# Side-chain substitutions in a nanobody directed at a BPSL0067 family protein

The target was a BPSL0067 family protein from Oxalobacteraceae, possibly a single domain of it.

Target sequence: MPYTAKKNFTEQAKIFGNGQCVALVRELTGAPASSTWREGDKLVDLLEINAPIAAGTAIATFFDGRYPNWPHGNHAAIFLRWVSNGIEVFHQWKGKAPHRRVLYFGRSQAQTFLRAEHYSVVK

Starting nanobody: QLQLVETGGGLVKPGGSLRLSCVVSGFSYVPISLAWVRQAPGKELEWVSSIFYVLNRLYYEDSVKGRFTISTDNAKNTLYLQMSSLKPEDTAVYYCARGLSPTDVRAADHWGQGTQVTVSS

Computed backbone of the complex, before any changes:
């Protein structure tokens, strides 16, 4: 089942845990260690059928249904809402404090974690 | 500014064929979804066919399956609807529309002006 953050989580100014993206998701949603995560619904599949997804839902990039412990190319965030050509998320990573950002669909030259089509619900 | 311009409408006899075109311009990102939507006189908008570019999937309303074919020419930024075995019931203004969801016409955020298709003896 999806992991969902409580209300008002985007108003915090502090860095979560060790400053990595997974630490923010785990602290805000209560999700377990990322080695245990399984790939839920892909956001593009939810969009395709106009299925609802709650604000605060934990999302991540997956490989073969698992969240890998790679030094690059994987990312986790909190889903906030759909926007006209993408999704708005709340996230952090090492060297970048928590913030809102829009990830767009169809950015063929952008890195994977900046492209909305590569995200799935964490379960 | 995204613009959608439909052409190719006209008068055709039952059983005939027609190809509609929609030229797409003015976008900063690849469209997520493009659709053909039609409106017969006095009727509500009816979704006809869509392409979902993110997954390269094609969708058809049941009454047009096997008769209509949606396609694209990316070099020309053009969406097509090849209509065959046309029936009087296909008479409508046909619009090209863009949105996030390929299956929910109410999610469309840009529309063309439409092109009239009339199927009549």
């Amino acid at each position: 089942m999806p992991y969902t953050a409580k209300k008002n989580f985007t108003e915090q100014a502090k860095i979560f845990g060790n400053g990595q993206c997974v630490a923010l998701v785990r602290e805000l949603t209560g999700a377990p260690a990322s080695s245990t995560w399984r790939e839920g619904d892909k956001l593009v599949d939810l969009l395709e059928i106009n299925a609802p997804i709650a604000a605060g839902t934990a999302i991540a990039t997956f490989f073969d249904g698992r969240y890998p412990n790679w030094p690059h190319g994987n990312h986790a965030a909190i889903f906030l809402r759909w926007v006209s050509n993408g999704i708005e998320v709340f996230h952090q990573w090492k060297g970048k404090a928590p913030h809102r950002r829009v990830l767009y669909f169809g950015r063929s030259q952008a890195q994977t974690f900046l492209r909305a089509e590569h995200y799935s619900v964490v379960k | 500014q995204l613009q959608l311009v439909e052409t190719g409408g006209g008068l055709v006899k039952p059983g005939g064929s027609l190809r509609l075109s929609c030229v797409v311009s003015g976008f900063s990102y690849v469209p997520i979804s493009l659709a053909w939507v039609r409106q017969a006189p006095g009727k509500e908008l009816e979704w006809v066919s869509s392409i979902f570019y993110v997954l390269n999937r094609l969708y058809y309303e049941d009454s047009v399956k096997g008769r209509f074919t949606i396609s694209t020419d990316n070099a020309k930024n053009t969406l097509y609807l090849q209509m065959s075995s046309l029936k009087p019931e296909d008479t409508a203004v046909y619009y090209c529309a863009r949105g996030l969801s390929p299956t929910d016409v109410r999610a469309a955020d840009h529309w063309g002006q439409g092109t009239q298709v009339t199927v009549s003896s």

Numbering ran sequentially along each chain. The target's site comprised helical Val44, Asp45, Leu47 and Glu48, strand residues Trp82 and Tyr104, and loop residues Asn50, Val83 to Asn85, and Phe105 to Arg107. Initially, the nanobody's CDR1 lay around Asn85 and Phe105, CDR2 covered the helical residues, and CDR3 reached Glu48, Asn50 and Ser84.

All structures and binding outcomes were predicted rather than measured. Each mutant was made from, and compared with, the incumbent, the best design up to that point.

## R98L

Computationally, the R98L mutant bound comparably to the starting design, which was retained. In CDR3, Arg98 had only grazed target Ser84 and Asn85, and leucine still grazed Ser84. Contacts lost elsewhere in CDR3 may have been offset by gains in CDR1 and CDR2.

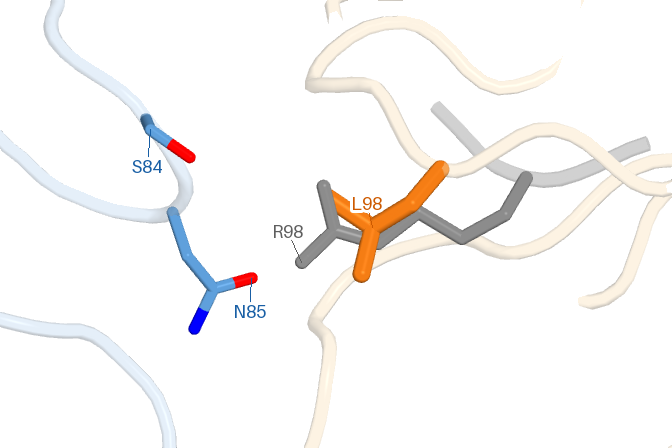
R98L beside target Ser84 and Asn85, with the old side chain gray, the new one orange and the target blue. Each close-up shows one of several predicted models, with close polar atoms joined by dashes; some don't hold up in repeat predictions, and the text doesn't count them.

## S101G and T103R

With S101G and T103R, binding was expected to remain about the same, and neither was kept. CDR3 position 101 stayed marginal, while Arg103 lost threonine's hydrogen bond to the target's Glu48 backbone. A new bond from binder Asp109 to target Ser84 possibly compensated.

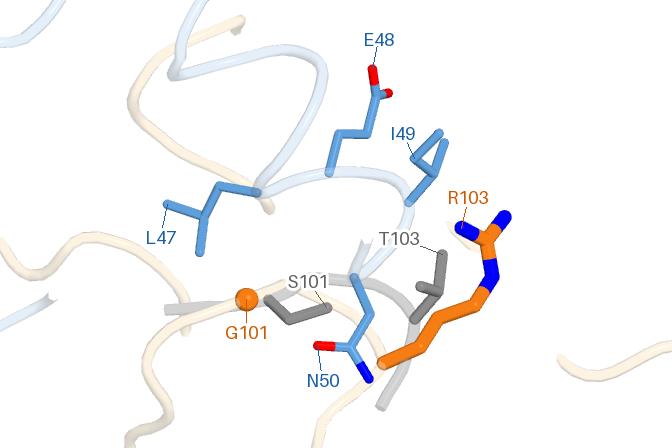
S101G and T103R beside target Leu47, Glu48 and Asn50.

## V54L and Y59K

Together, V54L and Y59K seemed to favor complex formation in the model, and this mutant became the incumbent. In CDR2, the longer Leu54 kept valine's contact with target Val44 and also reached Phe105. Lys59 replaced tyrosine's hydrogen bond to target Glu48 with a salt bridge. Both changes suited their partners, although their contributions were not separated here. Binder Ser101 also gained a hydrogen bond to target Asn50.

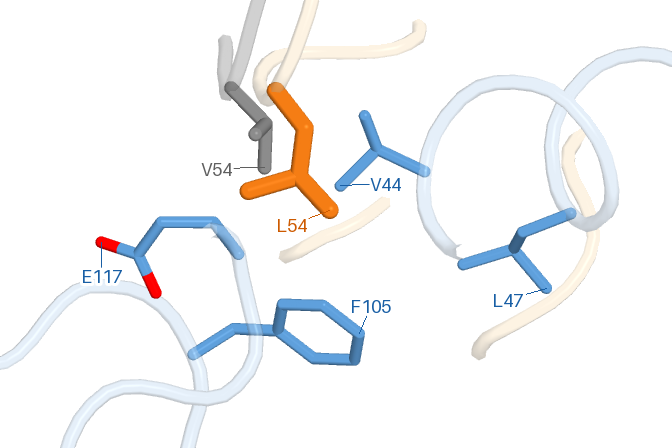
V54L beside target Val44, Leu47 and Phe105.

## I32L and F52M

The mutant carrying I32L and F52M was computed to bind far less favorably than the incumbent, and could not be placed reliably on the target. Ile32 in CDR1 had rested against target Asn85 and Phe105, and Phe52 in CDR2 against Leu47 and Glu48. Both replacements were hydrophobic, suggesting that shape mattered at one or both positions.

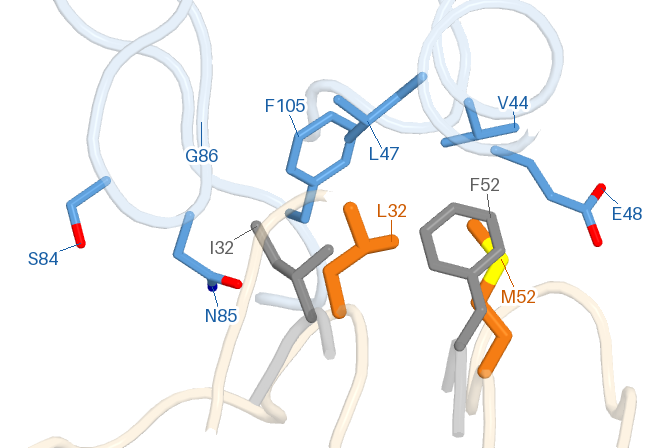
I32L and F52M beside target Leu47, Glu48, Asn85 and Phe105.

## D104N

With D104N, predicted binding was essentially unchanged, and the incumbent stood. In CDR3, asparagine settled against target Asn50, which aspartate had only brushed, but the closer contact brought no evident advantage in this background.

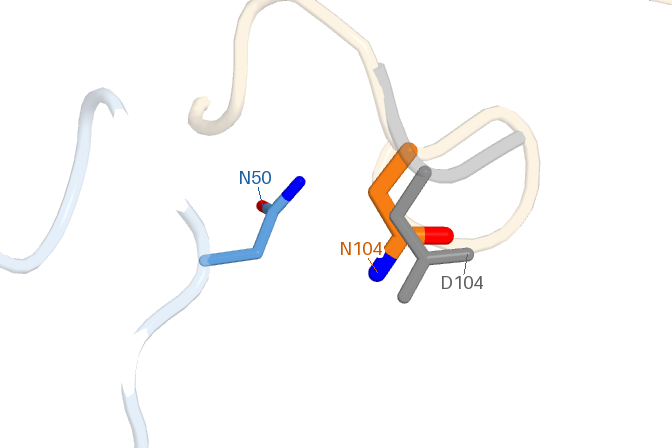
D104N beside target Asn50.

## L34I

Relative to the incumbent, L34I was predicted to favor complex formation and was carried forward. Neither side chain at this CDR1 position touched the target steadily, and binder Tyr29 and Arg57 lost some packing. The contacts did not explain the gain, though isoleucine may have altered the loop's internal support.

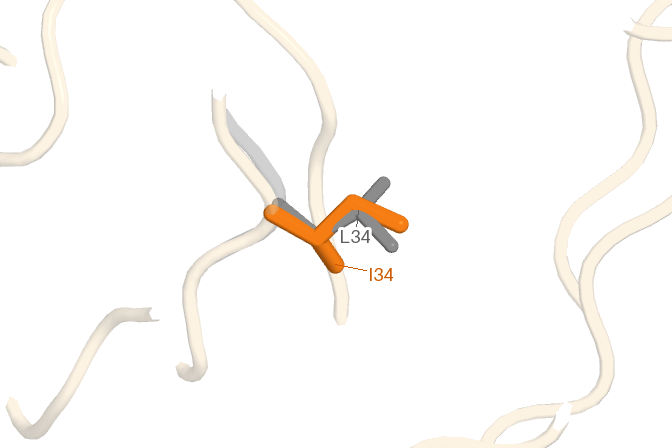
L34I, with no target residue near enough to be drawn.

## P102L and D109H

In the calculations, the mutant with P102L and D109H bound much less favorably, with no dependable binding arrangement. In the incumbent's CDR3, Pro102 lay against target Glu48 and Asp109 hydrogen-bonded to Ser84. Losing proline's rigidity, the carboxylate, or both could have been responsible.

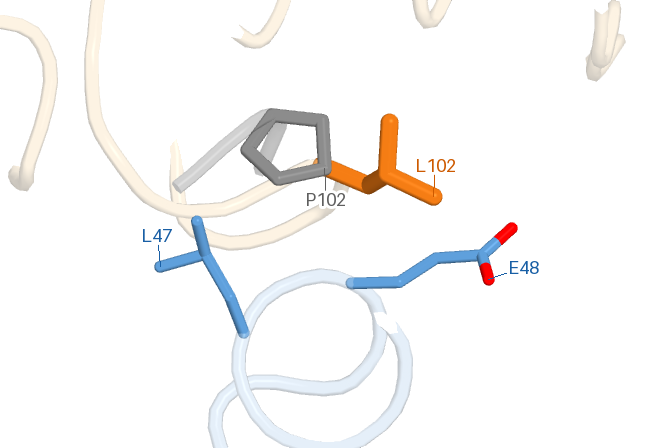
P102L beside target Leu47 and Glu48.

## K59Y and S101G

With K59Y and S101G, binding was expected to weaken greatly. The restored Tyr59 exchanged the salt bridge to target Glu48 for a hydrogen bond, and Gly101 lost serine's bond to Asn50. That bond had been absent when glycine was previously tolerated, so either substitution might now have contributed.

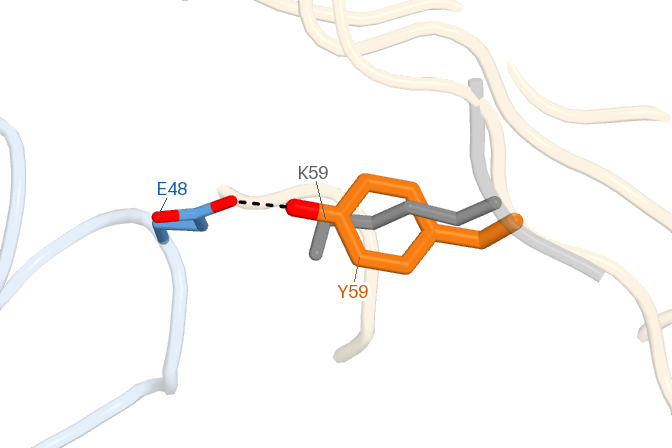
K59Y beside target Glu48.

## L54V

Alone, the reversion L54V seemed to strongly disfavor the modelled complex, supporting a role for leucine in the earlier pair. Valine still contacted target Val44 and Phe105, although neighboring binder Leu55 left Glu48 and CDR1 gained backbone bonds to Asn85. These contacts explained little, but leucine may have filled the hydrophobic patch more fully.

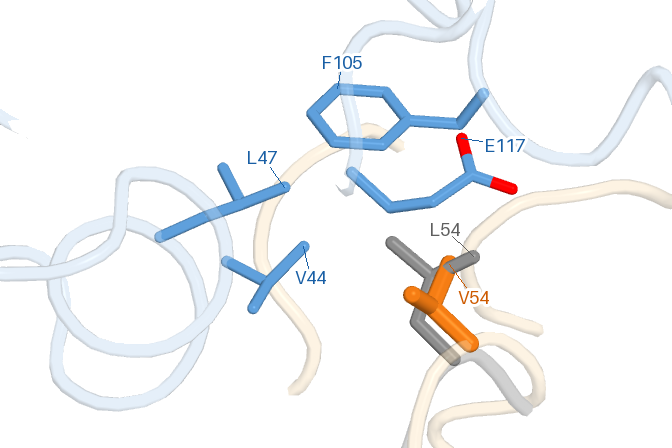
L54V beside target Val44, Leu47 and Phe105.

## L100N and S101G

Computationally, the mutant carrying L100N and S101G bound far less favorably, and its placement became uncertain. Leu100 in CDR3 had nestled against target Leu47, Trp82 and Ser84, a largely nonpolar surface probably ill suited to asparagine. The simultaneous removal of the Ser101 hydroxyl prevented assigning the loss to either change.

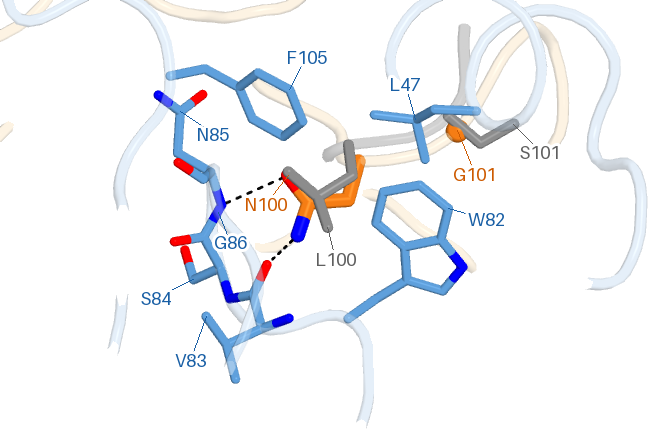
L100N and S101G beside target Leu47, Trp82 and Ser84.

## L54V and S101G

When L54V and S101G were combined, predicted binding weakened sharply. Val54 touched target Val44 and Glu117 but not Phe105, and Gly101 lacked the hydrogen bond to Asn50. Because L54V alone had already been very costly, glycine's share remained unclear.

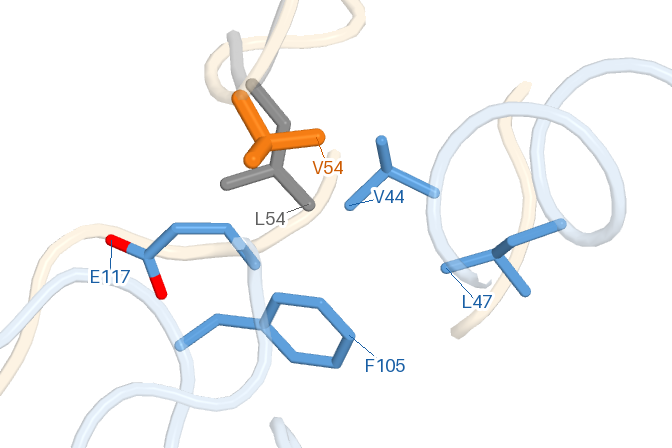
L54V beside target Val44, Phe105 and Glu117.

## I32L and S101T

Relative to the incumbent, I32L with S101T was predicted to disfavor complex formation. Leu32 preserved the contact with target Phe105, whereas Thr101 lay against Leu47 and Asn50 without serine's hydrogen bond. Binder Lys59 also lost its salt bridge to Glu48. These polar losses may have outweighed the added packing, but neither substitution was isolated.

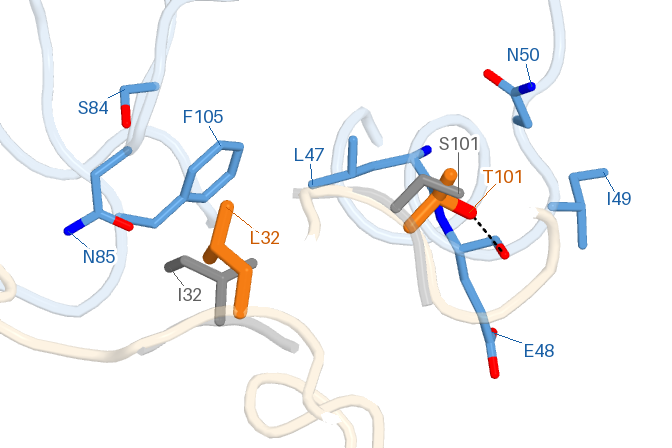
I32L and S101T beside target Leu47, Asn50 and Phe105.

## R98N and D104I

The mutant with R98N and D104I was computed to bind much less favorably, and no trustworthy complex emerged. Unlike in the starting design, Arg98 now hydrogen-bonded to target Asn85 and to both the side chain and backbone of Ser84. Asparagine may have been too short to do so, while Ile104 offered no polar partner for Asn50.

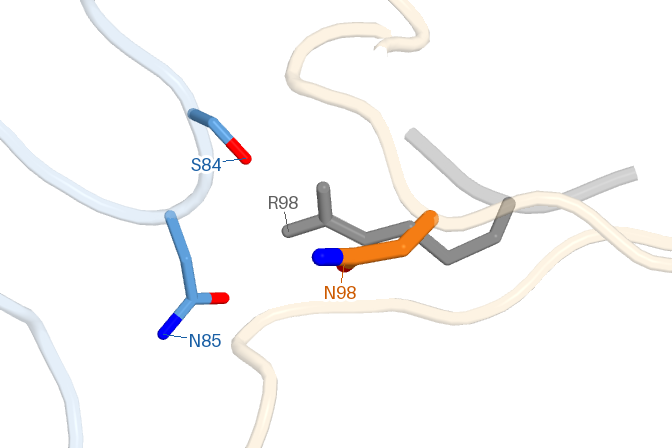
R98N beside target Ser84 and Asn85.

## Y29R and R98S

With Y29R and R98S, binding was expected to weaken substantially. In CDR1, Tyr29 had packed against target Tyr104 and Arg107, whereas arginine merely skimmed Asn85 and Tyr104, perhaps repelled by Arg107. Ser98 made no lasting target contact. Aromatic packing and hydrogen bonds thus disappeared together, and either loss could have mattered.

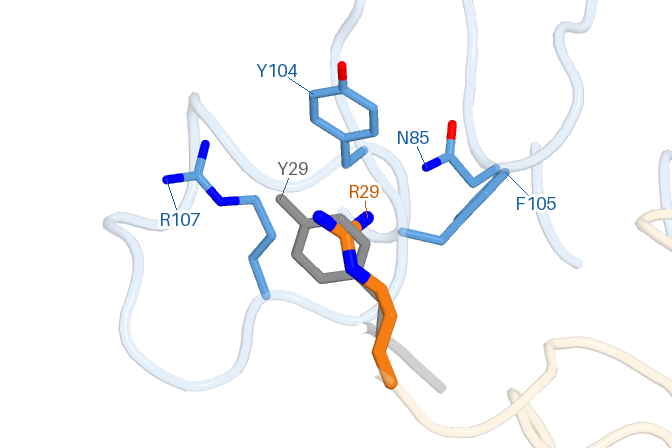
Y29R beside target Asn85, Tyr104 and Arg107.

## D104N in the Ile34 background

Applied to the incumbent carrying Ile34, D104N seemed to favor the modelled complex and was adopted. Where aspartate had scarcely met target Asn50, Asn104 both packed and hydrogen-bonded, plausibly because an amide can donate as well as accept. Binder Ser101 gained a bond to the target's Leu47 backbone. Only L34I distinguished this from the earlier D104N mutant, suggesting that the benefit depended on context.

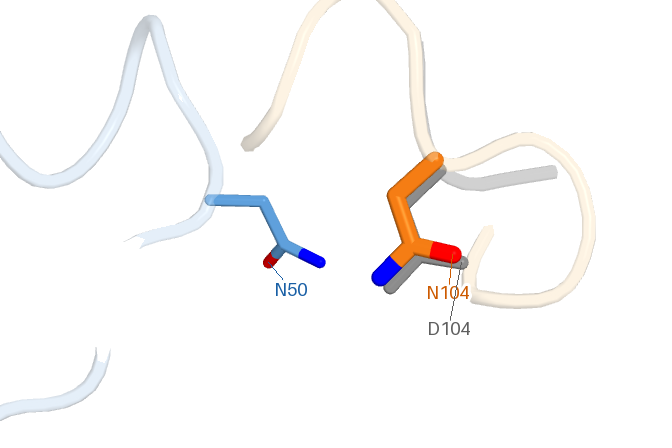
D104N beside target Asn50.

## S101E

Computationally, the S101E mutant bound far less favorably than the incumbent and had no well-defined position on the target. Ser101 had fitted against target Asn50 while bonding to the Leu47 backbone. Glutamate was probably too large for this space and may have been repelled by target Glu48.

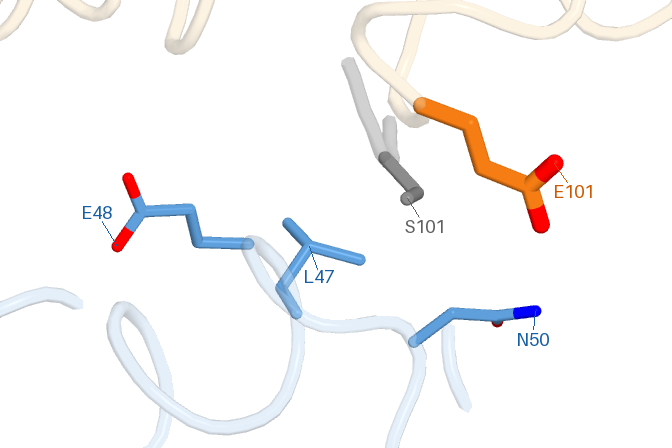
S101E beside target Leu47, Glu48 and Asn50.

## L34I, V54L, Y59K and D104N combined

The best design in the series carried these four substitutions and was predicted to bind far more favorably than the start, with a confidently modelled interface.

Final nanobody: QLQLVETGGGLVKPGGSLRLSCVVSGFSYVPISIAWVRQAPGKELEWVSSIFYLLNRLKYEDSVKGRFTISTDNAKNTLYLQMSSLKPEDTAVYYCARGLSPTNVRAADHWGQGTQVTVSS

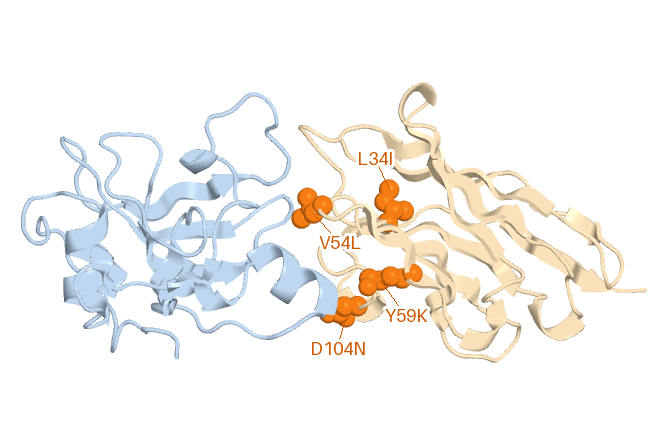
The final complex, with the target pale blue, the binder pale orange and the substituted side chains as orange spheres.

Overall, the predictions favored closely fitted hydrophobic side chains on the binder: Leu54 against target Val44 and Phe105, Phe52 and Leu100 around Leu47, Ile32 on Phe105, and aromatic Tyr29 on Tyr104 and Arg107. Isoleucine was preferred at position 34, away from direct contact. Among the polar contacts, target Glu48 was matched by positively charged Arg57 and Lys59, Ser84 by hydrogen bonds from Arg98 and Asp109, and Asn50 by small Ser101 and the Asn104 amide.

Single substitutions gave the clearest evidence, at binder positions 34, 54, 101 and 104, arguing especially against valine at 54 and glutamate at 101. Paired substitutions cautioned more tentatively against reshaping Ile32, Phe52 or Pro102, replacing Tyr29 or Leu100 with strongly polar residues, or removing established polar contacts at positions 59, 98, 101 and 109.